Scientist: A phenylalanine sits between the two cysteines of our target, a glutaredoxin family protein from a Spirochaetales bacterium, and the binder is a nanobody that covers it.
The target sequence is: MSIYEKIPFMQEAGNSTGHEVTVYALSTCGFCKRAIAYLKEKNVAFRYVYVDTLPQDVRQELKTTLRDTFQRSLLYPYLVVDGNQVVTGFVKEKWDELIGITPSGT
The starting nanobody is: EVQLVESGGGLVQPGGSLRLSCAASGRTSSLYYMGWFRQAPGQEREFVALIYLFYDLTDYSDSAKGRFTISRDNAKNTVYLQMNSLKPEDTGVYFCAAMEEDEDEFNYWGQGTQVTVSS

Predicted complex (target, then binder):
Amino acid sequence: MSIYEKIPFMQEAGNSTGHEVTVYALSTCGFCKRAIAYLKEKNVAFRYVYVDTLPQDVRQELKTTLRDTFQRSLLYPYLVVDGNQVVTGFVKEKWDELIGITPSGT
Amino acid sequence: EVQLVESGGGLVQPGGSLRLSCAASGRTSSLYYMGWFRQAPGQEREFVALIYLFYDLTDYSDSAKGRFTISRDNAKNTVYLQMNSLKPEDTGVYFCAAMEEDEDEFNYWGQGTQVTVSS
Repeated sequence: MSIYEKIPFMQEAGNSTGHEVTVYALSTCGFCKRAIAYLKEKNVAFRYVYVDTLPQDVRQELKTTLRDTFQRSLLYPYLVVDGNQVVTGFVKEKWDELIGITPSGT
Repeated sequence: EVQLVESGGGLVQPGGSLRLSCAASGRTSSLYYMGWFRQAPGQEREFVALIYLFYDLTDYSDSAKGRFTISRDNAKNTVYLQMNSLKPEDTGVYFCAAMEEDEDEFNYWGQGTQVTVSS
């Protein structure tokens, strides 16, 4: 069983962007909450989890797997698109581009 | 390691202003969040303000919005909290905190600086 199958992702309904969107977040992080709220406001289908709420062993295995898989330090929020593209931090323009959201007022 | 040293606390009248400083030293290149928390006697420590260092993005608690401003001087590795329109409810010990990459909680804390808002 992969570590990802152990994660109790919150599933958010929305319009499909043609991409699989996963957000790793911290419950104590206002930027993470704003990122999640932004995706909900844009009606994006995505899943997310608050990593800091996971049991310690699950949390550590997830963190190790993410670092090993993507060769990137964990900076939250940690956006993974299609299982292979990562953006760290809530940089709205980068999130829009990678997820396929049409920016308002470009 | 990283060390955080706060300054700028003190006694101020309601409606007054204070500016807190937090100087970070040591291996600061791995820090990506810095922020301010506060704790009144008998209360849990509460979030006040946060800055994401890579993009200068800021976040505030509801009680701080519109009155407090977090900013930084990257050349000095210093983060500031400008506190305006202070109220007695803002009284407490203000802690600077920082989060290092790969961490899932704030792993560096300053000693705290006392802010007292009283007539």
How do the two meet?

Colleague: Numbering each chain sequentially, without an antibody scheme, that phenylalanine is the target's F31, on a helix. The nanobody's CDR1 and CDR2 loops surround it and reach the target's L75 and Y76, while an acidic CDR3 faces the target's R59 and K63. All structures and binding outcomes here come from computation, and none is measured. Each design is compared with the incumbent, the best so far.

Scientist: What does L57Q, in CDR2, do?

Colleague: It ranks better and becomes the incumbent. Glutamine keeps the leucine's contact with the target's F31, and it adds a hydrogen bond to the backbone of the target's F90. That added bond probably explains the gain.

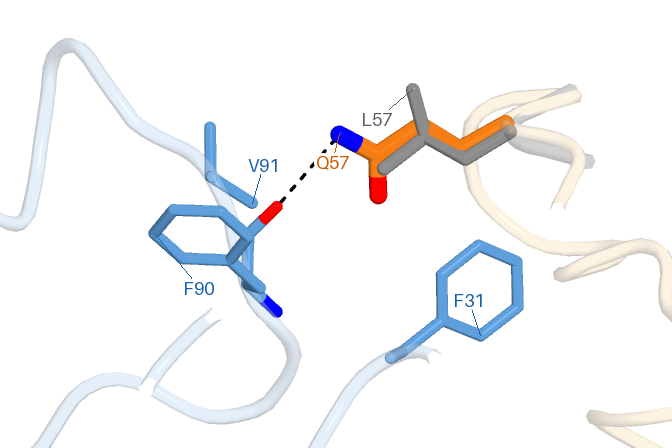
L57Q near the target's F31, F90 and V91, with the old side chain gray, the new one orange and target residues blue. The close-ups each come from a single predicted structure, whose polar contacts are dashed; the text goes by what most predictions agree on, which may be fewer bonds.

Scientist: What about Y32S/Y52F/T58L, across CDR1 and CDR2?

Colleague: That design is inferior by the score. The binder's Y32 rests against the target's L75 and hydrogen-bonds to the target's Y76 backbone, whereas serine only grazes L75. The other two positions keep their contacts, so Y32S is the likeliest cause, though it isn't isolated.

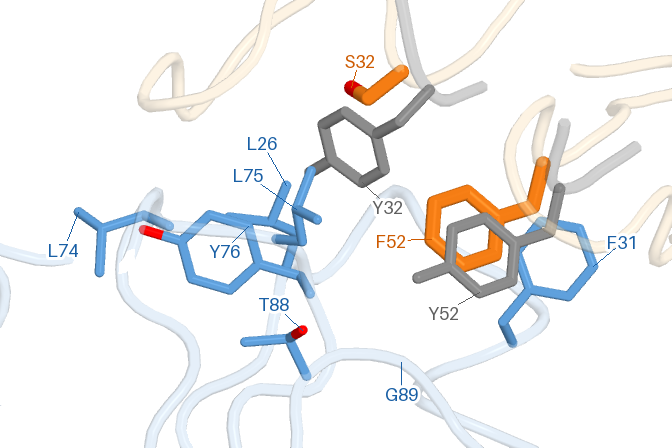
Y32S and Y52F beside the target's F31, L75, Y76 and G89.

Scientist: And Y32V with D102T, in CDR3?

Colleague: It scores far below the incumbent, and no reliable binding arrangement emerges. Besides the tyrosine, it replaces the binder's D102, which touches the target's K63, R67 and S73 and hydrogen-bonds to the target's L74 through both backbone and side chain. Either loss could be responsible.

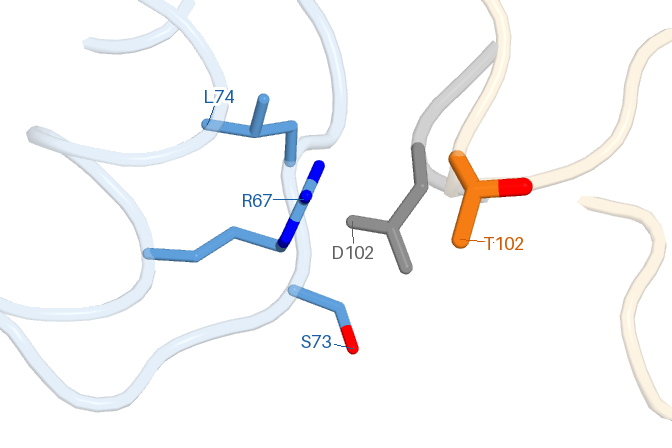
D102T laid onto the earlier design's pose, with the target's R67, S73 and L74.

Scientist: How does E101I/D102H fare?

Colleague: It ranks far worse, and the binder's placement becomes uncertain. Its E101 normally lies against the target's S73 and L75, next to D102. Removing both acids may undo CDR3's hold on that target loop, but their shares can't be separated.

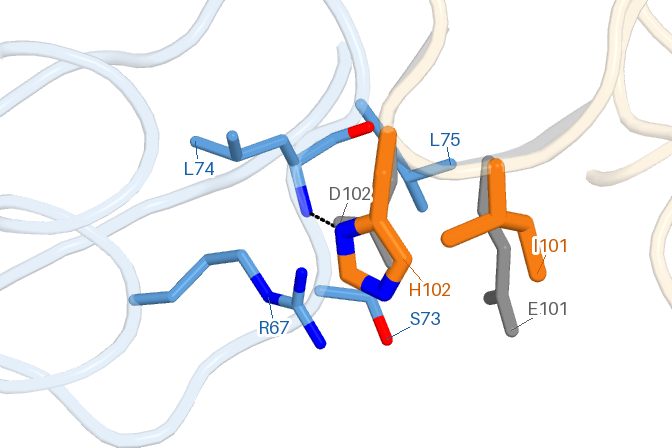
E101I and D102H near the target's R67, S73, L74 and L75.

Scientist: Suppose we take Y33M in CDR1 and F106Y in CDR3.

Colleague: The pair is predicted to stabilize the complex greatly, and both changes carry forward. Methionine still touches the target's C29 and F31. It loses the old hydrogen bond to the target's Y76 backbone, but the binder's Y52 now makes one there. The new Y106 contacts the target's T28 and bonds to its backbone, where phenylalanine had no consistent partner. The binder's D102 also gains a salt bridge to the target's R67, while its E101 leaves L75. Flexible methionine may let its neighbors settle, but neither change can take the credit alone.

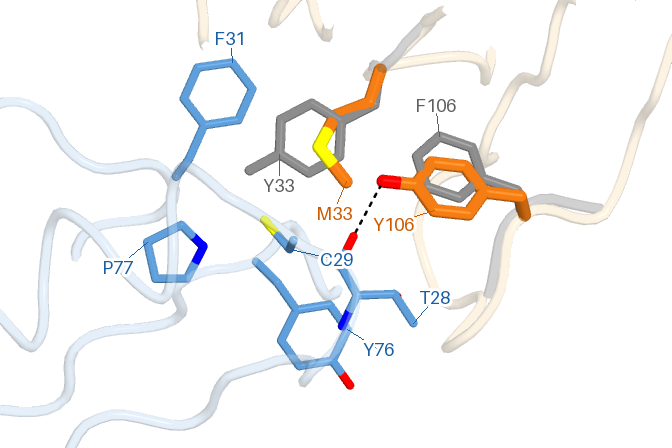
Y33M and F106Y with the target's T28, C29, F31 and Y76.

Scientist: What happens with Y55D/D104W/Y106G?

Colleague: The design is far inferior by the score, with no dependable structure for the complex. In the incumbent, the binder's Y55 covers the target's V91 and bonds to its T88 backbone, and the binder's D104 forms salt bridges with the target's R59 and K63. Aspartate seems ill suited to a valine surface, tryptophan can't pair with those charges, and glycine has no side chain to reach the target's T28. Any of these could matter.

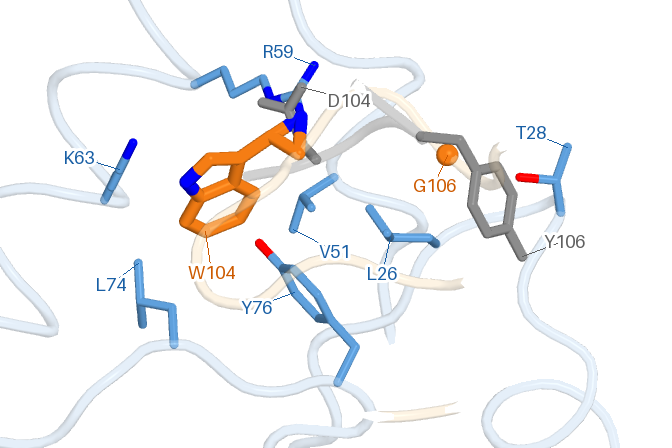
D104W and Y106G near the target's T28, R59 and K63.

Scientist: And Y52L/Q57L/E103Q?

Colleague: It scores far below the incumbent, and the prediction can't settle on a docking. The binder loses the Y52 ring, which lies against the target's F31 and G89, and the groups that bond to the target's Y76 and F90 backbones. Its E103 only skims the target, so I suspect the CDR2 changes more.

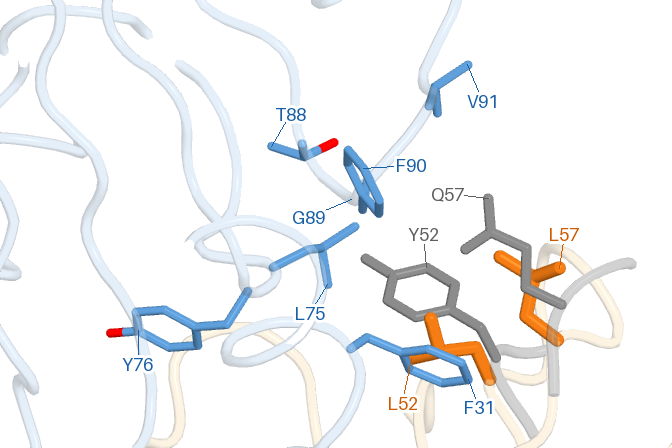
Y52L and Q57L among the target's F31, Y76, G89 and F90.

Scientist: Where does Y32F/D59E land?

Colleague: It ranks worse. Phenylalanine stays on the target's L75 but has no hydroxyl to bond with Y76. In CDR2, glutamate keeps the salt bridge to the target's R34, yet meets the target's F31 through a backbone hydrogen bond in place of snug contact. The binder's Y52 gains contacts nearby, while its M33 and L50 come away from F31. The longer acid may disturb that cluster.

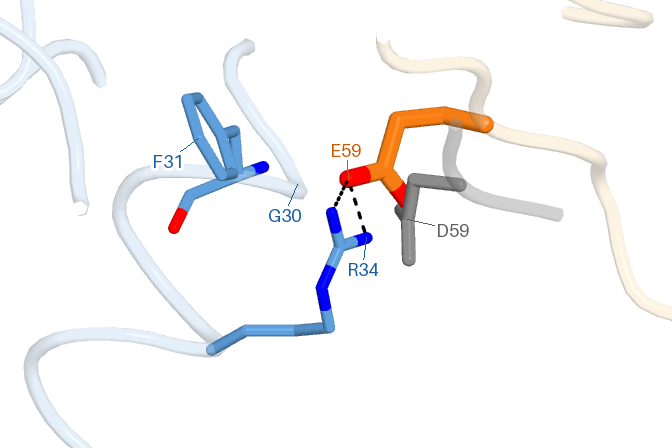
D59E beside the target's G30, F31 and R34.

Scientist: What of I51V/D102R?

Colleague: This one is predicted to destabilize the complex severely, leaving no trustworthy pose. The binder's I51, in CDR2, only brushes the target's F31. Arginine at 102, however, puts a positive charge where aspartate paired with the target's R67, so repulsion is a plausible cause.

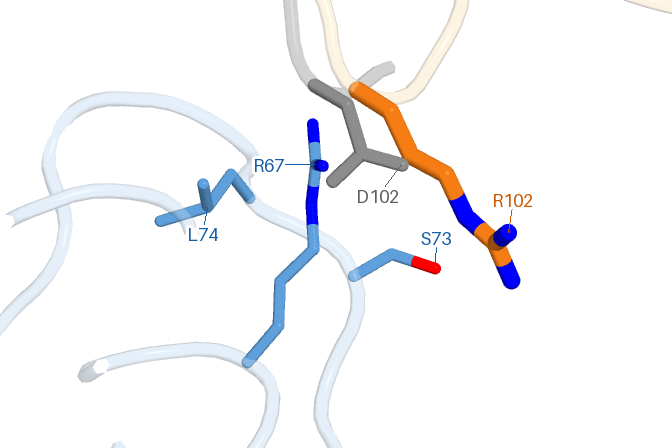
D102R with the target's R67, S73 and L74.

Scientist: How about Y32R/I51N?

Colleague: It ranks far worse. Arginine still reaches the target's L75 but loses the bond to Y76, and asparagine makes no lasting contact. The binder's Y55 picks up the target's T88, but its M33 and L50 slip off F31, which suggests a wider loosening.

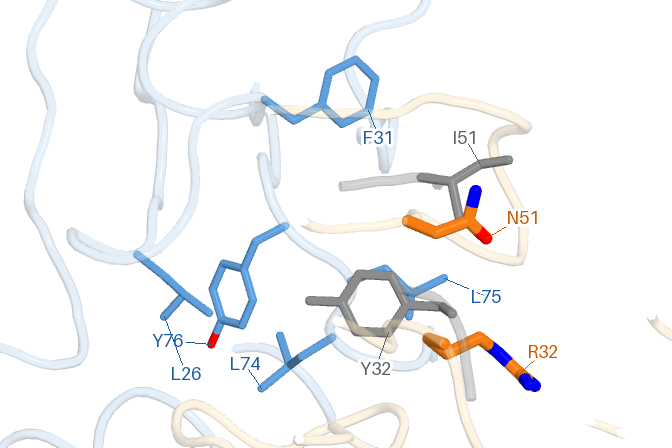
Y32R and I51N near the target's F31, L75 and Y76.

Scientist: What does D102L do alone?

Colleague: It scores far below the incumbent, and the binder has no clear placement. Leucine is about aspartate's size but can neither pair with the target's R67 nor accept a hydrogen bond from its L74 backbone. Threonine, histidine and arginine also appear here only in much poorer designs, so the carboxylate seems to be what counts.

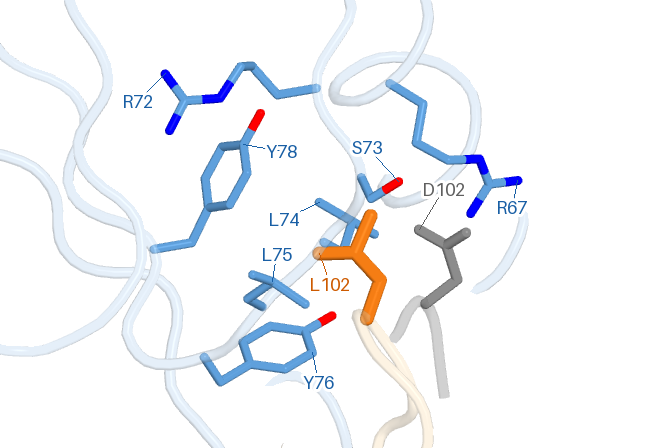
D102L laid onto the earlier design's pose, with the target's R67, S73 and L74.

Scientist: And Y55L/M99L/Y106F?

Colleague: That is inferior by the score. The binder keeps touching the target's V91 from position 55, L26 from position 99 in CDR3, and T28 from position 106. Hydrogen bonds to the target's T88 and T28 backbones vanish, but other contacts appear, including one from the binder's Y52 to the F90 backbone. The contacts don't single out a cause.

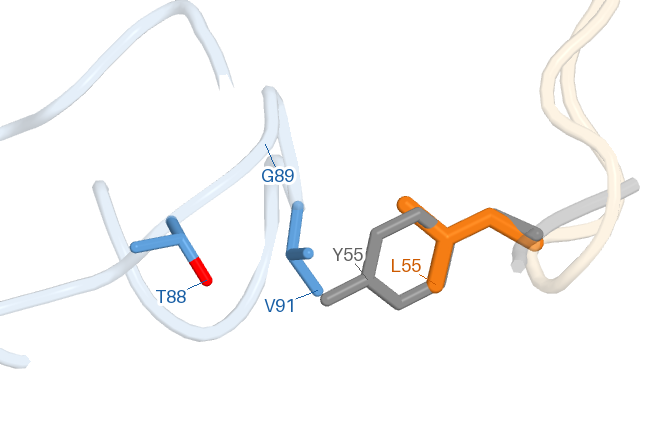
Y55L beside the target's T88, G89 and V91.

Scientist: What about Y32I by itself?

Colleague: It is predicted to destabilize the complex sharply, and no convincing arrangement remains. Being hydrophobic apparently isn't enough beside the target's L75. Isoleucine branches close to the backbone, like valine, and may fit poorly where a flat ring reached toward the target's Y76.

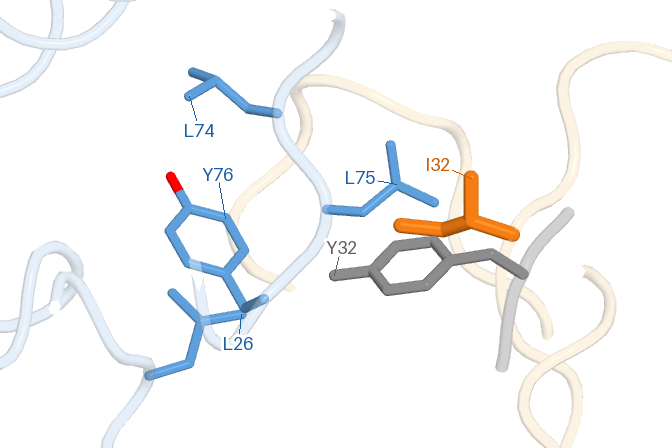
Y32I with the target's L26, L74, L75 and Y76.

Scientist: How does F54T/Y55V, in CDR2, come out?

Colleague: Far below the incumbent. Threonine gives up the contact with the target's L75, and valine leaves the target's T88 and V91, merely grazing F31. The binder's M33 and L50 also lose F31, and its Y52 loses G89. These short, branched side chains may be unable to seat the loop.

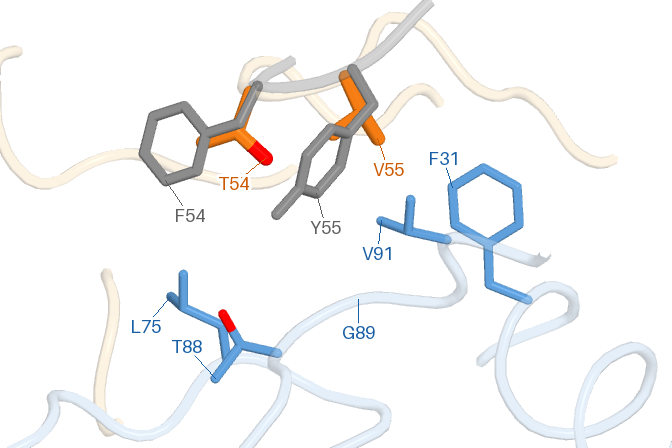
F54T and Y55V near the target's F31, L75, T88 and V91.

Scientist: And F54L/Y55L/Y106F?

Colleague: It is superior by the score, and all three changes carry forward. The binder's L55 loses the bond to the target's T88 but lies against both G89 and V91, a reasonable surface for leucine. The binder's L54 only brushes the target's L75, which its E101 now contacts again, and its F106 lets go of T28. The earlier design sharing Y55L/Y106F ranks worse, so having F54L, keeping M99, or both seem to make the difference. The bond to the target's T28 looks dispensable here.

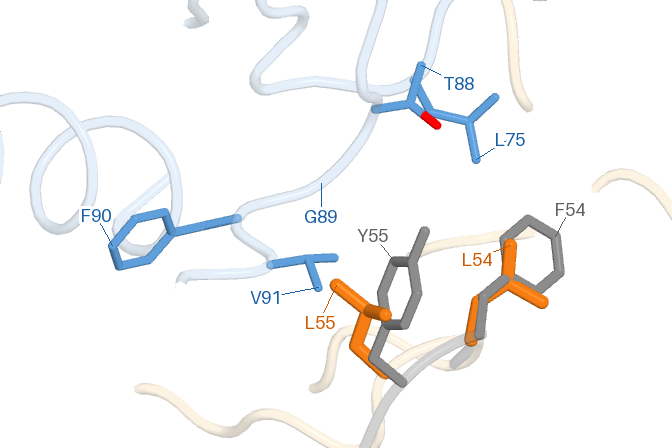
F54L and Y55L with the target's L75, T88, G89 and V91.

Scientist: What does Y32F/I51L give?

Colleague: It scores level with the incumbent, which stays. Phenylalanine keeps the contact with the target's L75 without bonding to Y76, and leucine skims the target's F31 as isoleucine does. The ring at 32 thus seems to matter more than its hydroxyl, which casts more suspicion on D59E in the earlier pairing.

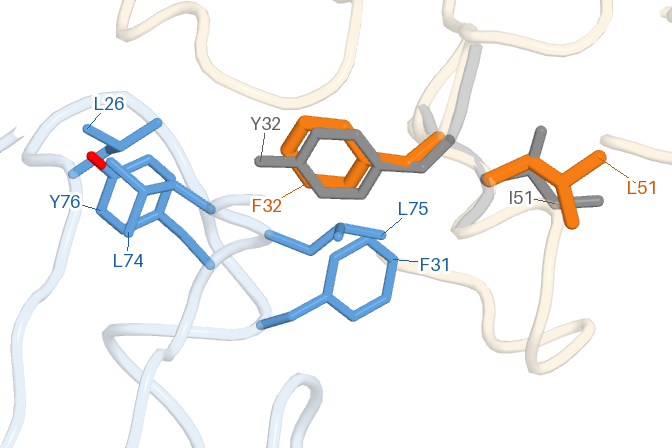
Y32F and I51L beside the target's F31, L75 and Y76.

Scientist: And Y32R alone?

Colleague: It ranks far worse, with no reliable model of the complex, so it does harm even without I51N. A flexible, charged side chain is probably a poor substitute for a ring against the target's hydrophobic L75.

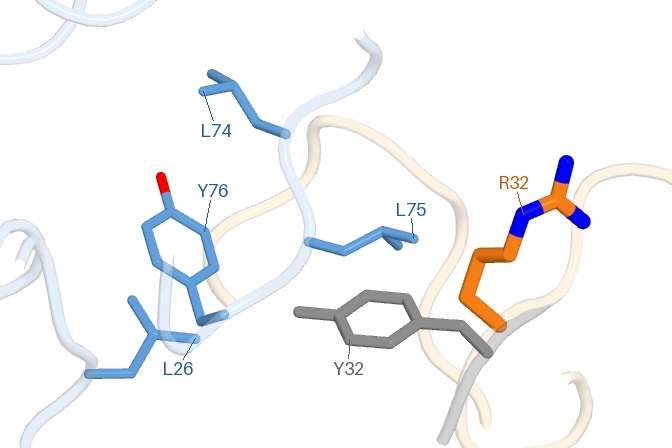
Y32R near the target's L26, L74, L75 and Y76.

Scientist: What is the outcome for L50S/I51L/Y52L?

Colleague: It is far inferior by the score. In CDR2, serine keeps little of the leucine's contact with the target's F31, and position 51 drifts out of touch. The binder's L52 still meets F31 but loses the target's G89 and Y76. The binder's Y32 also loses its bond to Y76, so the disruption appears to spread into CDR1.

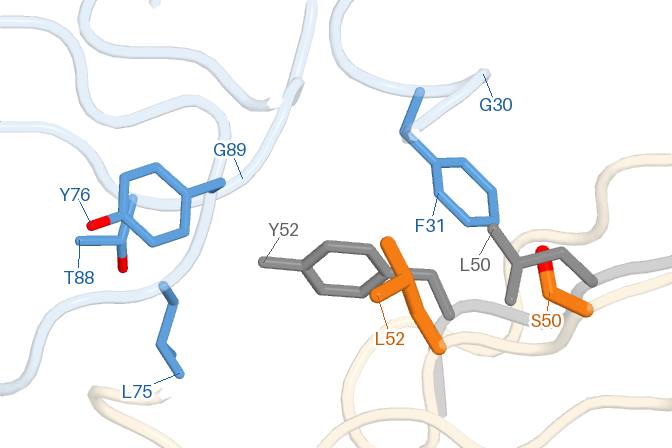
L50S and Y52L with the target's F31, Y76 and G89.

Scientist: And Y52L on its own?

Colleague: That change is predicted to destabilize the complex greatly. Leucine again touches only the target's F31. The binder's Y32 loses its hydrogen bond and its M33 leaves the target's C29 and F31, and a new salt bridge from the binder's E105 to the target's R59 doesn't compensate. The tyrosine probably spans the site and supports its neighbors.

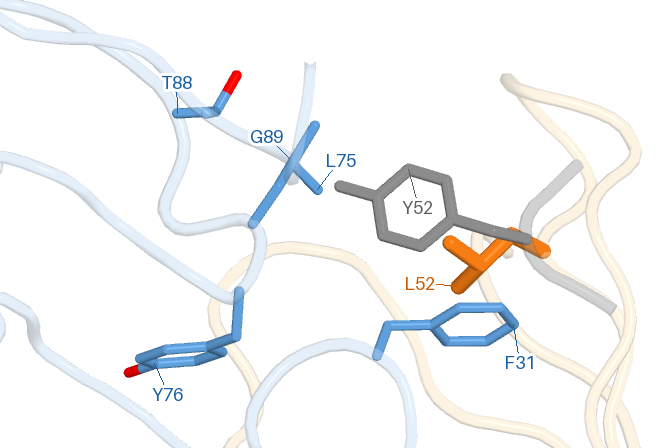
Y52L among the target's F31, L75, Y76 and G89.

Scientist: Which design is best overall?

Colleague: The one carrying Y33M/F54L/Y55L/L57Q, with position 106 back to phenylalanine. It ranks far better than the start, and its interface is predicted with confidence.
Its sequence is: EVQLVESGGGLVQPGGSLRLSCAASGRTSSLYMMGWFRQAPGQEREFVALIYLLLDQTDYSDSAKGRFTISRDNAKNTVYLQMNSLKPEDTGVYFCAAMEEDEDEFNYWGQGTQVTVSS

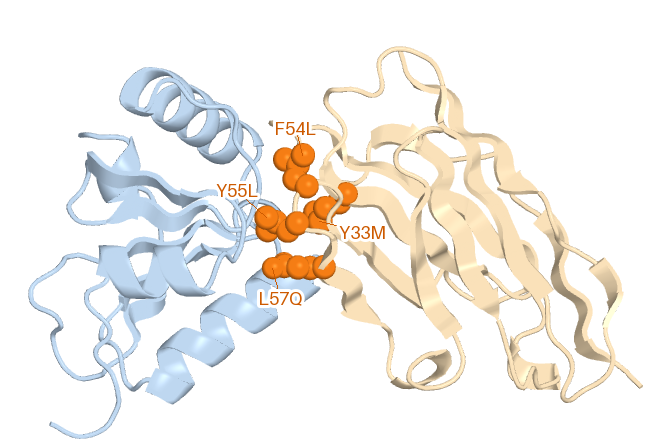
The whole final complex, target pale blue and binder pale orange, with side chains that differ from the start as orange spheres.

Scientist: So what does this target want from a binder?

Colleague: The predictions favor enclosing the target's F31 with the binder's M33, L50, Y52 and Q57. Tyrosine at 52 also reaches the target's G89 and Y76 backbone, and glutamine at 57 bonds to the F90 backbone. The target's L75 suits an aromatic ring at binder position 32, and its G89 and V91 accept leucine at 55, alongside L54.

Around that core, they favor acids facing the target's positive charges. The clearest case is the binder's D102, at the target's R67 and L74 backbone. The best design also keeps D59 for the target's R34, D104 for R59 and K63, E101 for S73 and L75, and M99 for L26, though these are only varied in combination.

The predictions disfavor removing the acid at 102, putting isoleucine or arginine at 32, trading Y52 for leucine, and shortening 54 and 55 together to threonine and valine.